How does a 66-residue minibinder hold a surface that is greasy in some places and charged in others? The target here is a SnoaL-like domain-containing protein from Actinomycetes. The site is mostly strand. It offers aromatic side chains (Trp35, Phe70, Tyr113, Tyr115) and greasy ones (Met77, Leu97), but also charged ones (Arg68, Asp71, Glu111) and a polar loop around Asn37. A binder has to cover the first kind without leaving the second unpaired.

Target sequence: MTDNIRDRVDLFLRVLEKYDFAAAQEMCTKKAVVWQNDGKKEQAIGERLDQFRSFVTTVDSIRYEVLRRFDAPDEVMQQHVLHLNMTDGSSNALNALLHFRFEDGLIDRIEEYVYPMPASGEAA

Starting binder sequence: MSILEKILKKELGKEFDDFSIKKILARDGDDYLSALIAQPKSNPSKNYLLIETEIDGKEEIEIFPN

This is the structural model for those sequences.
Amino acid sequence: MTDNIRDRVDLFLRVLEKYDFAAAQEMCTKKAVVWQNDGKKEQAIGERLDQFRSFVTTVDSIRYEVLRRFDAPDEVMQQHVLHLNMTDGSSNALNALLHFRFEDGLIDRIEEYVYPMPASGEAA
Amino acid sequence: MSILEKILKKELGKEFDDFSIKKILARDGDDYLSALIAQPKSNPSKNYLLIETEIDGKEEIEIFPN
């Protein structure tokens, strides 16, 4: 049975923009994992969120700009730009394709396909 | 073979056979996103992402890295 999982993905992004990683983790199942297109094995969501928490210590703000989103029962495919305002005054942007899989209204799996913006010259 | 696979095979030639392929298709009515993720078995961190979209009748194909 699907709820409005598009709104749940929106909430997840807003929670991350506020650096509320505890709230983000509560939106996920206990067994949730993240896979990335970096050649490494998938990680537990808590480990990935800890990495993100460490990353944003050098980032004043982040903002998700959603370009396209497709949803099915329990799945969302999203293409977006993540905008970063760094503490050193620079700006960066990352393109990504995300595939969310839900179980009982909670995020159970995220696949992240990240490519840096060519014009920025920097990647997160 | 899909259009995305044909494009990638043309770019890679014989190296294509070393890649593992994952395909994703998402649809909303006539709109769609089709993605192909190709990772070399010998070096999975060096991968390609090919995205084909058709939104409101406009088709685009993007290849990463570009």

The structures and the effects of every swap are computed, not measured in an experiment.

In the starting model, the binder's Ile24, Ala26, Leu33, Ile37, Leu49, Ile55 and Phe64 cover the greasy and aromatic patches. Lys22 forms a salt bridge with the target's Glu111, Glu60 forms one with Arg68, and Asn47 hydrogen-bonds to Asn37. This design is the first reference. Each mutant is compared with the current reference, and a mutant that does better replaces it.

Does phenylalanine in place of Arg27 leave binding intact? No, it is predicted to impair binding. Arg27 sits on the binder's first strand and only grazes the target's Phe70. Phenylalanine might seem a natural partner for another aromatic ring, but the model finds no reliable placement for this mutant. So slight a starting contact does not explain the loss. The reference is unchanged.

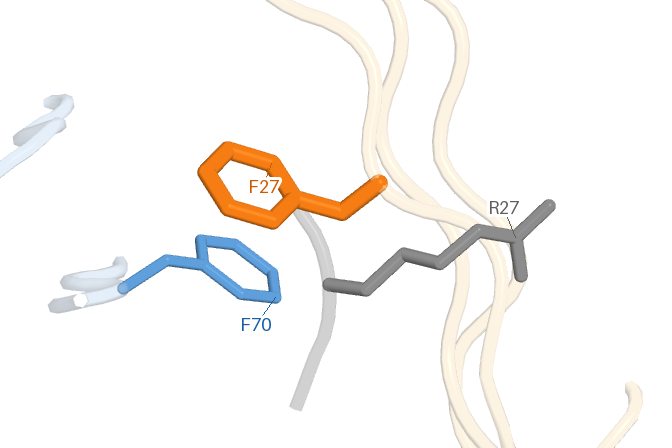
Phenylalanine (orange) in place of the binder's Arg27 (gray), laid onto the earlier design's pose, with the target's Phe70 in blue. Only one of the repeated predictions is pictured each time, with dashes for its possible hydrogen bonds; only those that persist from model to model count as bonds in the text.

Proline in place of Lys22 together with isoleucine in place of Leu33: keep or toss, binding-wise? Toss; predicted binding worsens. Lys22, on the first strand, pairs with Glu111, although it also sits near the positive Arg109. Leu33, on the second strand, covers Phe70, Met77 and Leu97. The mutant has no dependable modelled pose. Proline carries no charge to pair with Glu111, which probably hurts, but the two swaps come together and their shares cannot be separated. The reference stays.

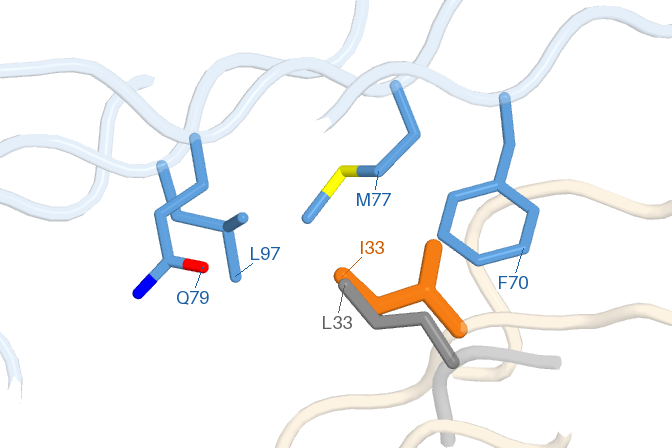
Isoleucine in place of the binder's Leu33, with the target's Phe70, Met77, Gln79 and Leu97.

Is binding lost with lysine in place of Pro65? No, the prediction is that it is gained. Pro65, on the fourth strand, has no lasting contact with the target, and Lys65 does little more than brush Pro116. The visible changes are mostly in other binder residues: Phe64 now reaches Pro118, Asn66 hydrogen-bonds to the backbone of Val114, Ser45 touches Asp38, and Lys22 is no longer crowded by Arg109. These may contribute, but lysine's own contact does not explain the gain. The mutant with Lys65 becomes the reference.

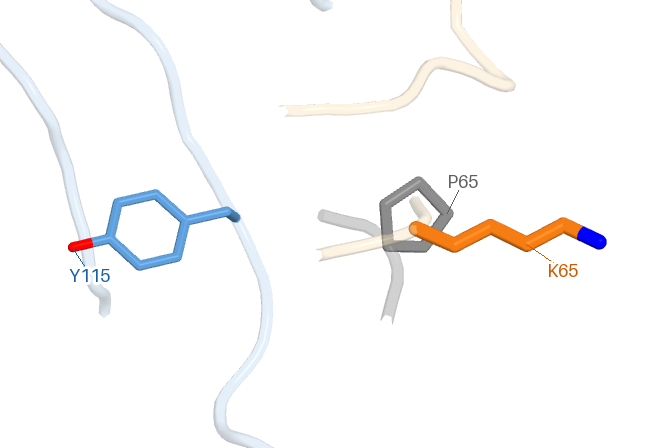
Lysine in place of the binder's Pro65, with the target's Tyr115.

Does glutamine in place of Phe64 leave binding intact? No, it is predicted to impair binding severely. Phe64, on the fourth strand, lies against the target's Tyr115, Pro116 and Pro118. With glutamine, the model no longer settles on a pose. The likely reason is that a polar side chain is a poor substitute for an aromatic ring on this greasy patch. Phe64 remains in the reference.

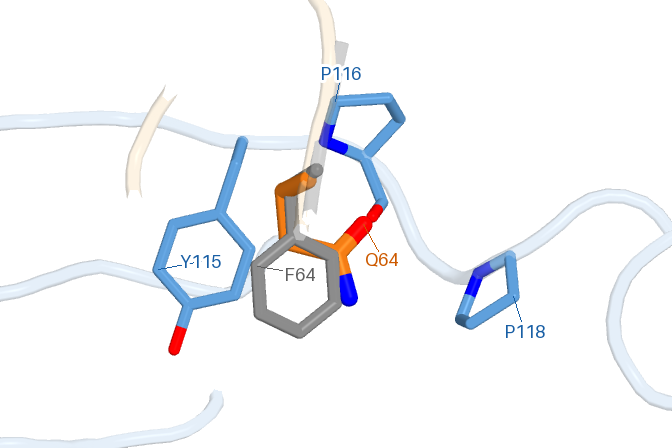
Glutamine in place of the binder's Phe64, with the target's Tyr115, Pro116 and Pro118.

Leucine in place of Asn66: keep or toss, binding-wise? Toss; predicted binding worsens greatly. Asn66 is in the loop at the binder's end, where its side chain hydrogen-bonds to the backbone of Val114. Leucine cannot make that bond, which may be part of the trouble, and the mutant has no trustworthy pose. The reference keeps Asn66.

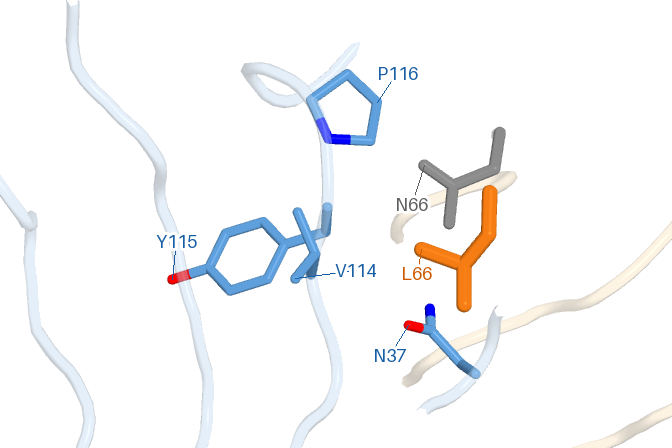
Leucine in place of the binder's Asn66, with the target's Asn37, Val114, Tyr115 and Pro116.

Is binding lost with proline in place of Asn47 and glutamate in place of Asn66? Yes, predicted binding declines sharply. Asn47 is a loop residue that hydrogen-bonds to both the side chain and the backbone of the target's Asn37 and also rests against it. Asn66 bonds to the backbone of Val114. The model cannot place the double mutant with confidence. Proline's side chain cannot form hydrogen bonds, a plausible handicap at position 47, but nothing here separates its effect from glutamate's. The reference carries on with both asparagines.

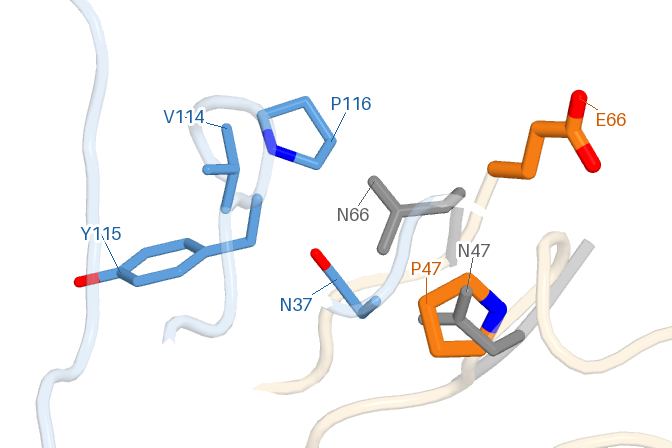
Proline in place of the binder's Asn47 and glutamate in place of Asn66, with the target's Asn37, Val114, Tyr115 and Pro116.

Does methionine in place of Asp31 leave binding intact? No, it is predicted to impair binding severely. Asp31, on the second strand, has only a marginal contact with Phe70. A greasy methionine might be expected to suit that ring better, yet the mutant yields no firm pose. The known contact is too small to account for so large a loss, so the cause stays open. Asp31 is retained.

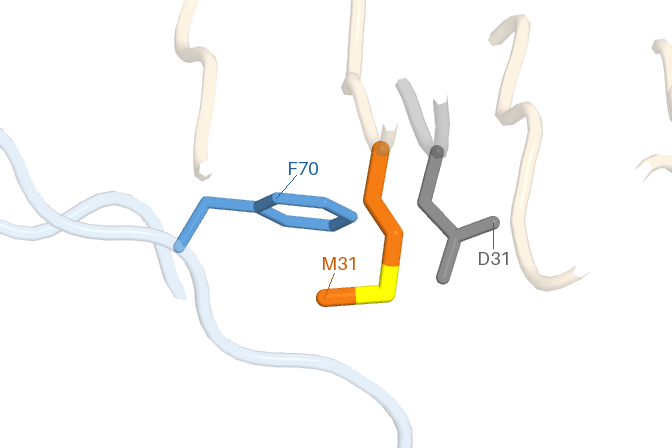
Methionine in place of the binder's Asp31, with the target's Phe70.

Serine in place of Asn47: keep or toss, binding-wise? Either; predicted binding is about the same. Asn47 gives up its hydrogen bonds to Asn37, while Ser47 forms one to Tyr115 and rests against that residue. Elsewhere, Ser45 leaves Asp38, and Asn66 loses its bond to the backbone of Val114. The new polar contact may offset the lost ones, since serine can still hydrogen-bond. It also appears that the Asn66 bond can go without a visible penalty. With no gain, the reference keeps Asn47.

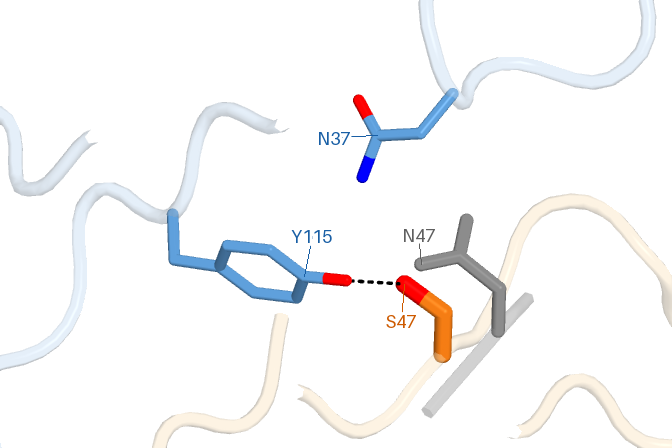
Serine in place of the binder's Asn47, with the target's Asn37 and Tyr115.

Is binding lost with aspartate in place of Asn66? Yes, predicted binding declines sharply. Aspartate is nearly the same size as asparagine, but it swaps a neutral amide for a negative charge, and the model no longer finds a reliable pose. The charge may be unwelcome, although uncharged leucine fails here too. Losing the bond to Val114 is not a full explanation, because the Ser47 mutant loses it at no cost. Asn66 stays in the reference.

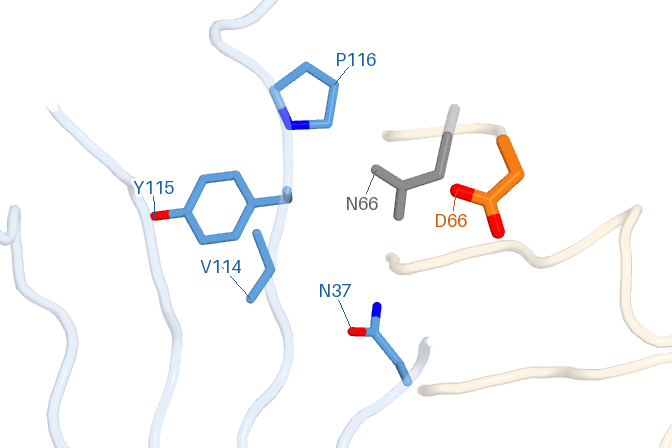
Aspartate in place of the binder's Asn66, with the target's Asn37, Val114, Tyr115 and Pro116.

Does tyrosine in place of Gln39 leave binding intact? Yes, it is predicted to be essentially untouched. Gln39, on the second strand, rests against the target's Trp35, and Tyr39 does the same. Thr53 gains a hydrogen bond to Arg68, while Asn47 loses its packing against Asn37 and Asn66 its bond to Val114. Preserved contact with Trp35 probably helps explain the even result. The reference keeps Gln39.

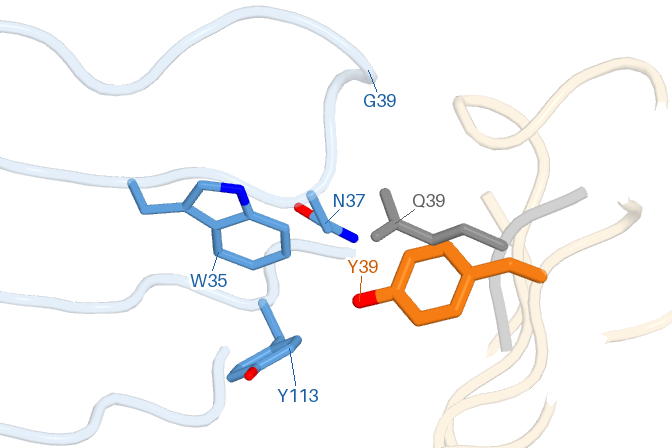
Tyrosine in place of the binder's Gln39, with the target's Trp35, Asn37, Gly39 and Tyr113.

Tyrosine in place of Gln39 together with tyrosine in place of Ile51: keep or toss, binding-wise? Toss; predicted binding worsens greatly. Ile51, on the third strand, lies against Tyr115. Tyr39 alone is neutral, so suspicion falls on Tyr51, or on the two acting together. A larger side chain with a polar hydroxyl may fit poorly where isoleucine sits. The model gives no secure pose to check this against. The reference retains Gln39 and Ile51.

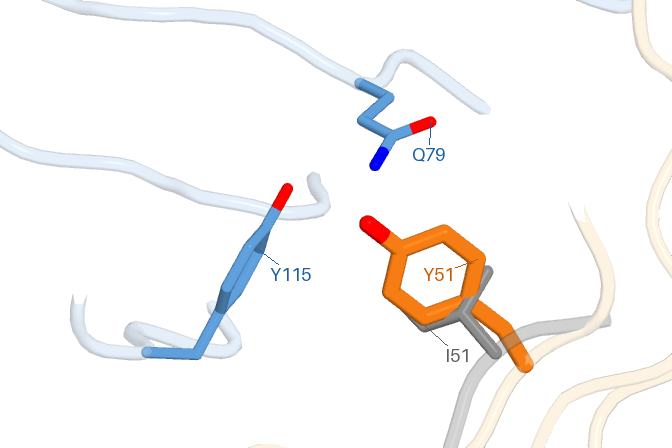
Tyrosine in place of the binder's Ile51, laid onto the earlier design's pose, with the target's Gln79 and Tyr115.

Is binding lost with phenylalanine in place of Ala26 and phenylalanine in place of Ile37? No, the prediction is that it is gained. Ala26, on the first strand, touches only Phe70 and Met77; Phe26 keeps both and adds Asp71, Ala72, Glu75 and His99. On the second strand, Ile37 touches Tyr113, while Phe37 also reaches Trp35 and Asn37. Leu49 gains Tyr113 as well, though Ser45 loses Asp38. Larger aromatic surfaces plausibly suit this patch, but the pair is tried only together, so neither swap can claim the gain. The reference now carries Phe26 and Phe37 as well as Lys65.

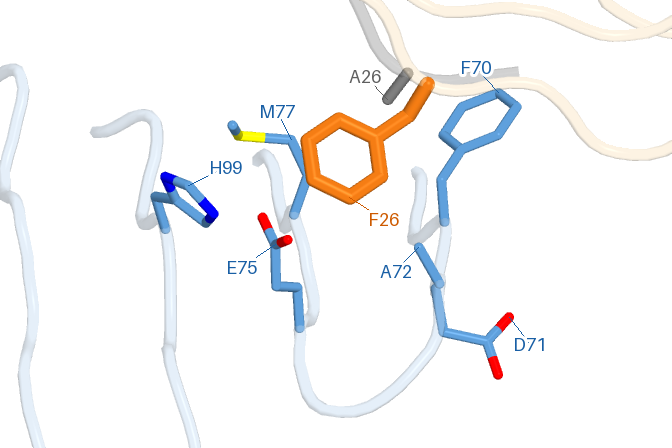
Phenylalanine in place of the binder's Ala26, with the target's Phe70, Asp71, Ala72, Glu75, Met77 and His99.

Does arginine in place of Glu62 leave binding intact? No, it is predicted to impair binding severely. Glu62, on the fourth strand, hydrogen-bonds to Gln79, and the target's positive Arg68 is close by. Arginine reverses the charge, so repulsion from Arg68 is a likely contributor. The mutant has no well-defined pose. Glu62 stays in the reference.

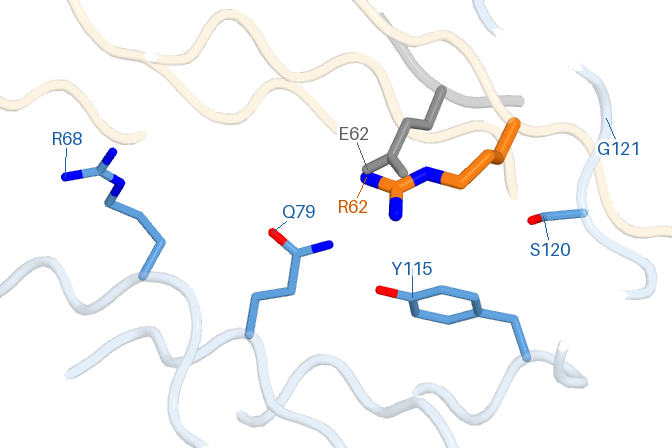
Arginine in place of the binder's Glu62, with the target's Arg68, Gln79, Tyr115, Ser120 and Gly121.

Alanine in place of Leu49 together with methionine in place of Ile55: keep or toss, binding-wise? Toss; predicted binding worsens. Both residues are on the third strand. Leu49 touches Leu97, Tyr113 and Tyr115, but Ala49 keeps only Tyr115. Ile55 grazes Arg68 and Phe70, whereas Met55 lies more firmly against Phe70 and leaves Arg68. Phe26 gains Val76, but Phe37 gives up Trp35. Alanine's small size probably costs greasy contact, though the joint test cannot assign the loss. The reference is unchanged.

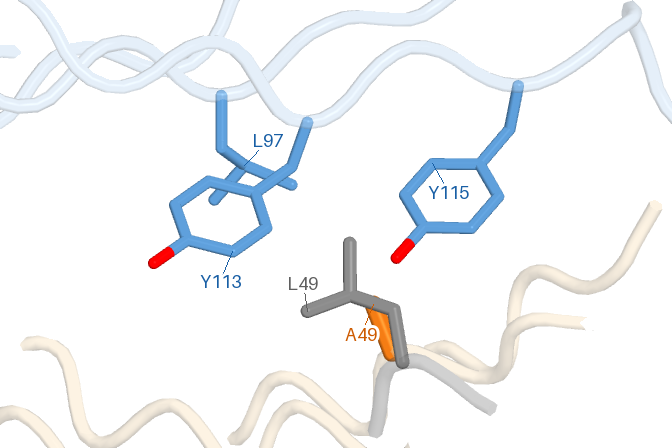
Alanine in place of the binder's Leu49, with the target's Leu97, Tyr113 and Tyr115.

Is binding lost with lysine in place of Glu62? Yes, predicted binding declines sharply. Lys62 has no lasting contact with the target, so the bond to Gln79 disappears. Asn47 also loses its bond to the Asn37 side chain, and Asn66 its bond to Val114, while Phe64 gains Pro116. As with arginine, a positive charge near Arg68 is the likely problem. The reference holds on to Glu62.

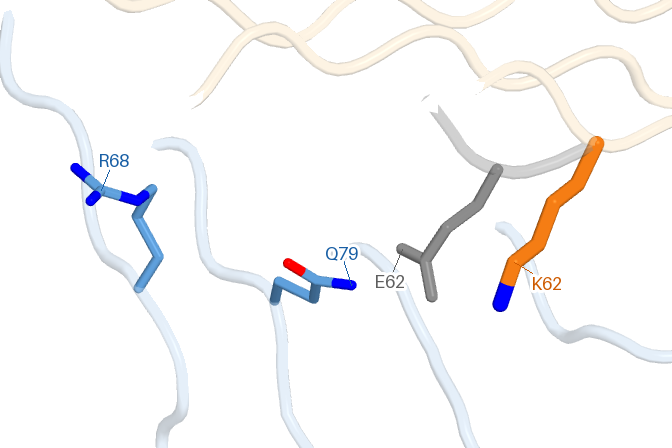
Lysine in place of the binder's Glu62, with the target's Arg68 and Gln79.

Does valine in place of Ile55 leave binding intact? Yes, and it is predicted to improve it by a wide margin. Ile55 only grazes Arg68 and Phe70, while Val55 rests firmly against both. Phe26 gains Val76, and Asp28 gains a hydrogen bond to the backbone of Asp71, despite the two negative charges lying close together. Ile24 loses Met77 and Phe26 loses His99. The shorter side chain may simply fit better, but these contacts do not fully explain so large a gain from losing one carbon. The mutant with Val55 becomes the reference.

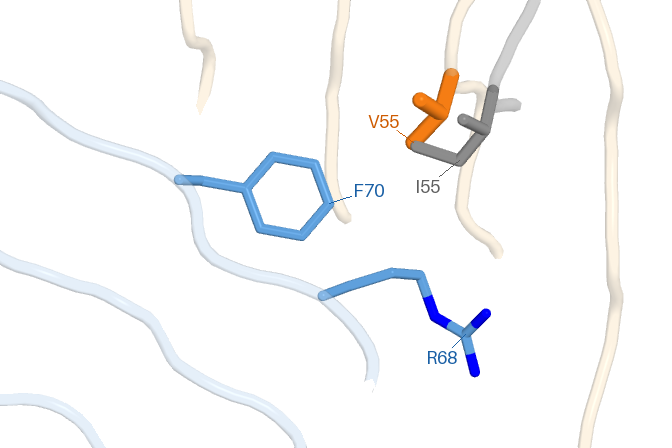
Valine in place of the binder's Ile55, with the target's Arg68 and Phe70.

Asparagine in place of Phe64: keep or toss, binding-wise? Toss; predicted binding worsens greatly. In this reference, Phe64 lies against Asn95 and Tyr115. Asn64 still touches Tyr115 but loses Asn95. Asn47 loses its bonds to Tyr115 and the Asn37 side chain, and Asn66 drops away from Tyr115. As with glutamine, a small polar group probably cannot replace the ring. Phe64 remains.

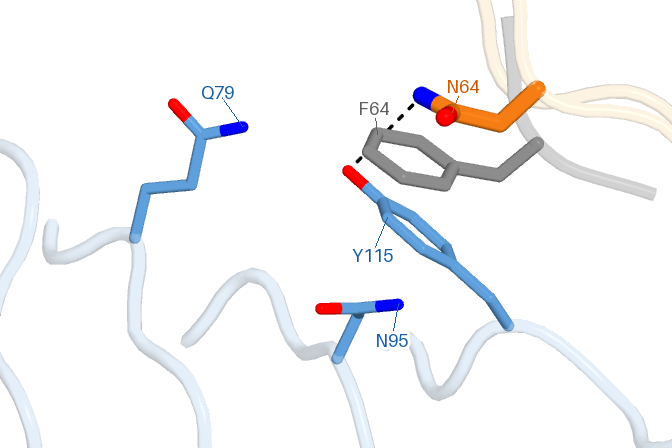
Asparagine in place of the binder's Phe64, with the target's Gln79, Asn95 and Tyr115.

Is binding lost with isoleucine in place of Phe64? Yes, predicted binding declines sharply. Ile64 is greasy and keeps Tyr115, but it also loses Asn95. Phe26 lets go of Asp71 and Val76, and Asp28 loses its bond to the Asp71 backbone, even as Ile24 regains Met77 and Ile51 touches Tyr115. Greasiness alone therefore seems insufficient; the size and flatness of an aromatic ring may be what matters. The reference keeps Phe64.

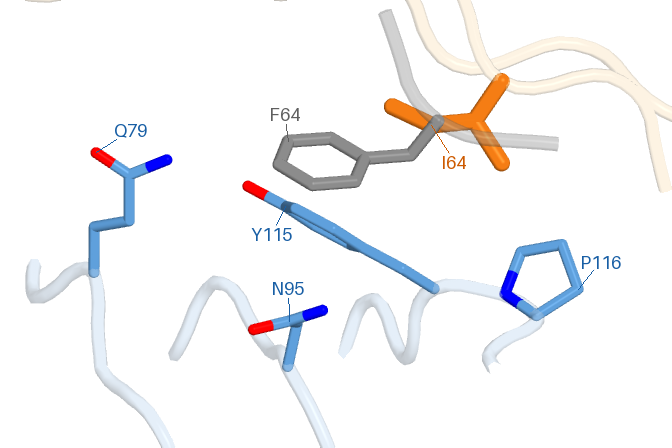
Isoleucine in place of the binder's Phe64, with the target's Gln79, Asn95, Tyr115 and Pro116.

The best design overall is therefore the reference carrying Phe26, Phe37, Val55 and Lys65. It is predicted to bind far better than the starting design.

Final binder sequence: MSILEKILKKELGKEFDDFSIKKILFRDGDDYLSALFAQPKSNPSKNYLLIETEVDGKEEIEIFKN

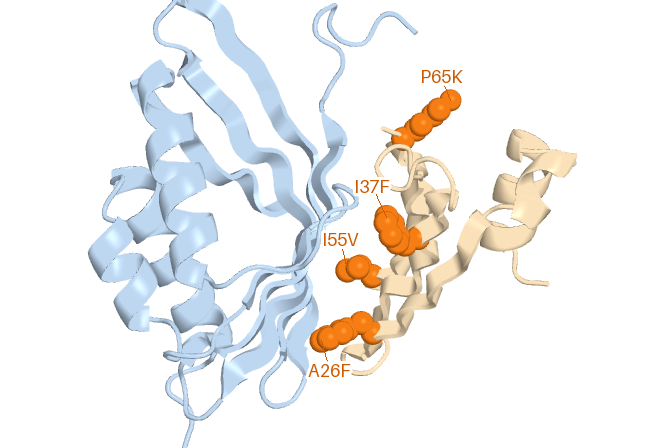
The whole final complex, with the target in pale blue, the binder in pale orange, and the side chains that differ from the start as orange spheres.

What, then, does this target want from a binder? The predictions favor broad greasy and aromatic cover, with charges matched around it. Position 64 has the clearest demand: phenylalanine against Tyr115, since glutamine, asparagine and isoleucine all fail badly. Phenylalanines at 26 and 37 are favored as a pair, spreading over the Phe70–Met77 stretch and over Trp35 and Tyr113. Position 55 favors valine against Arg68 and Phe70. Leucine at 49 and isoleucine at 51 look worth keeping, though their replacements are tested only alongside other swaps.

Among the polar positions, 62 favors glutamate, which in the final model bonds to Gln79 and forms a salt bridge with Arg68. Glu60 pairs with Arg68 too, and Lys22 with Glu111. Asparagine is favored at 66, where leucine and aspartate both fail, for reasons the contacts do not settle. Position 47 tolerates serine, and position 39 accepts glutamine or tyrosine. Lysine at 65 helps, though its own contact does not show why.

What is best avoided? The predictions count against positive charge at 62 and against any tested replacement for Phe64 or Asn66. They also disfavor phenylalanine at 27 and methionine at 31, two reminders that adding a greasy side chain near Phe70 is not enough by itself.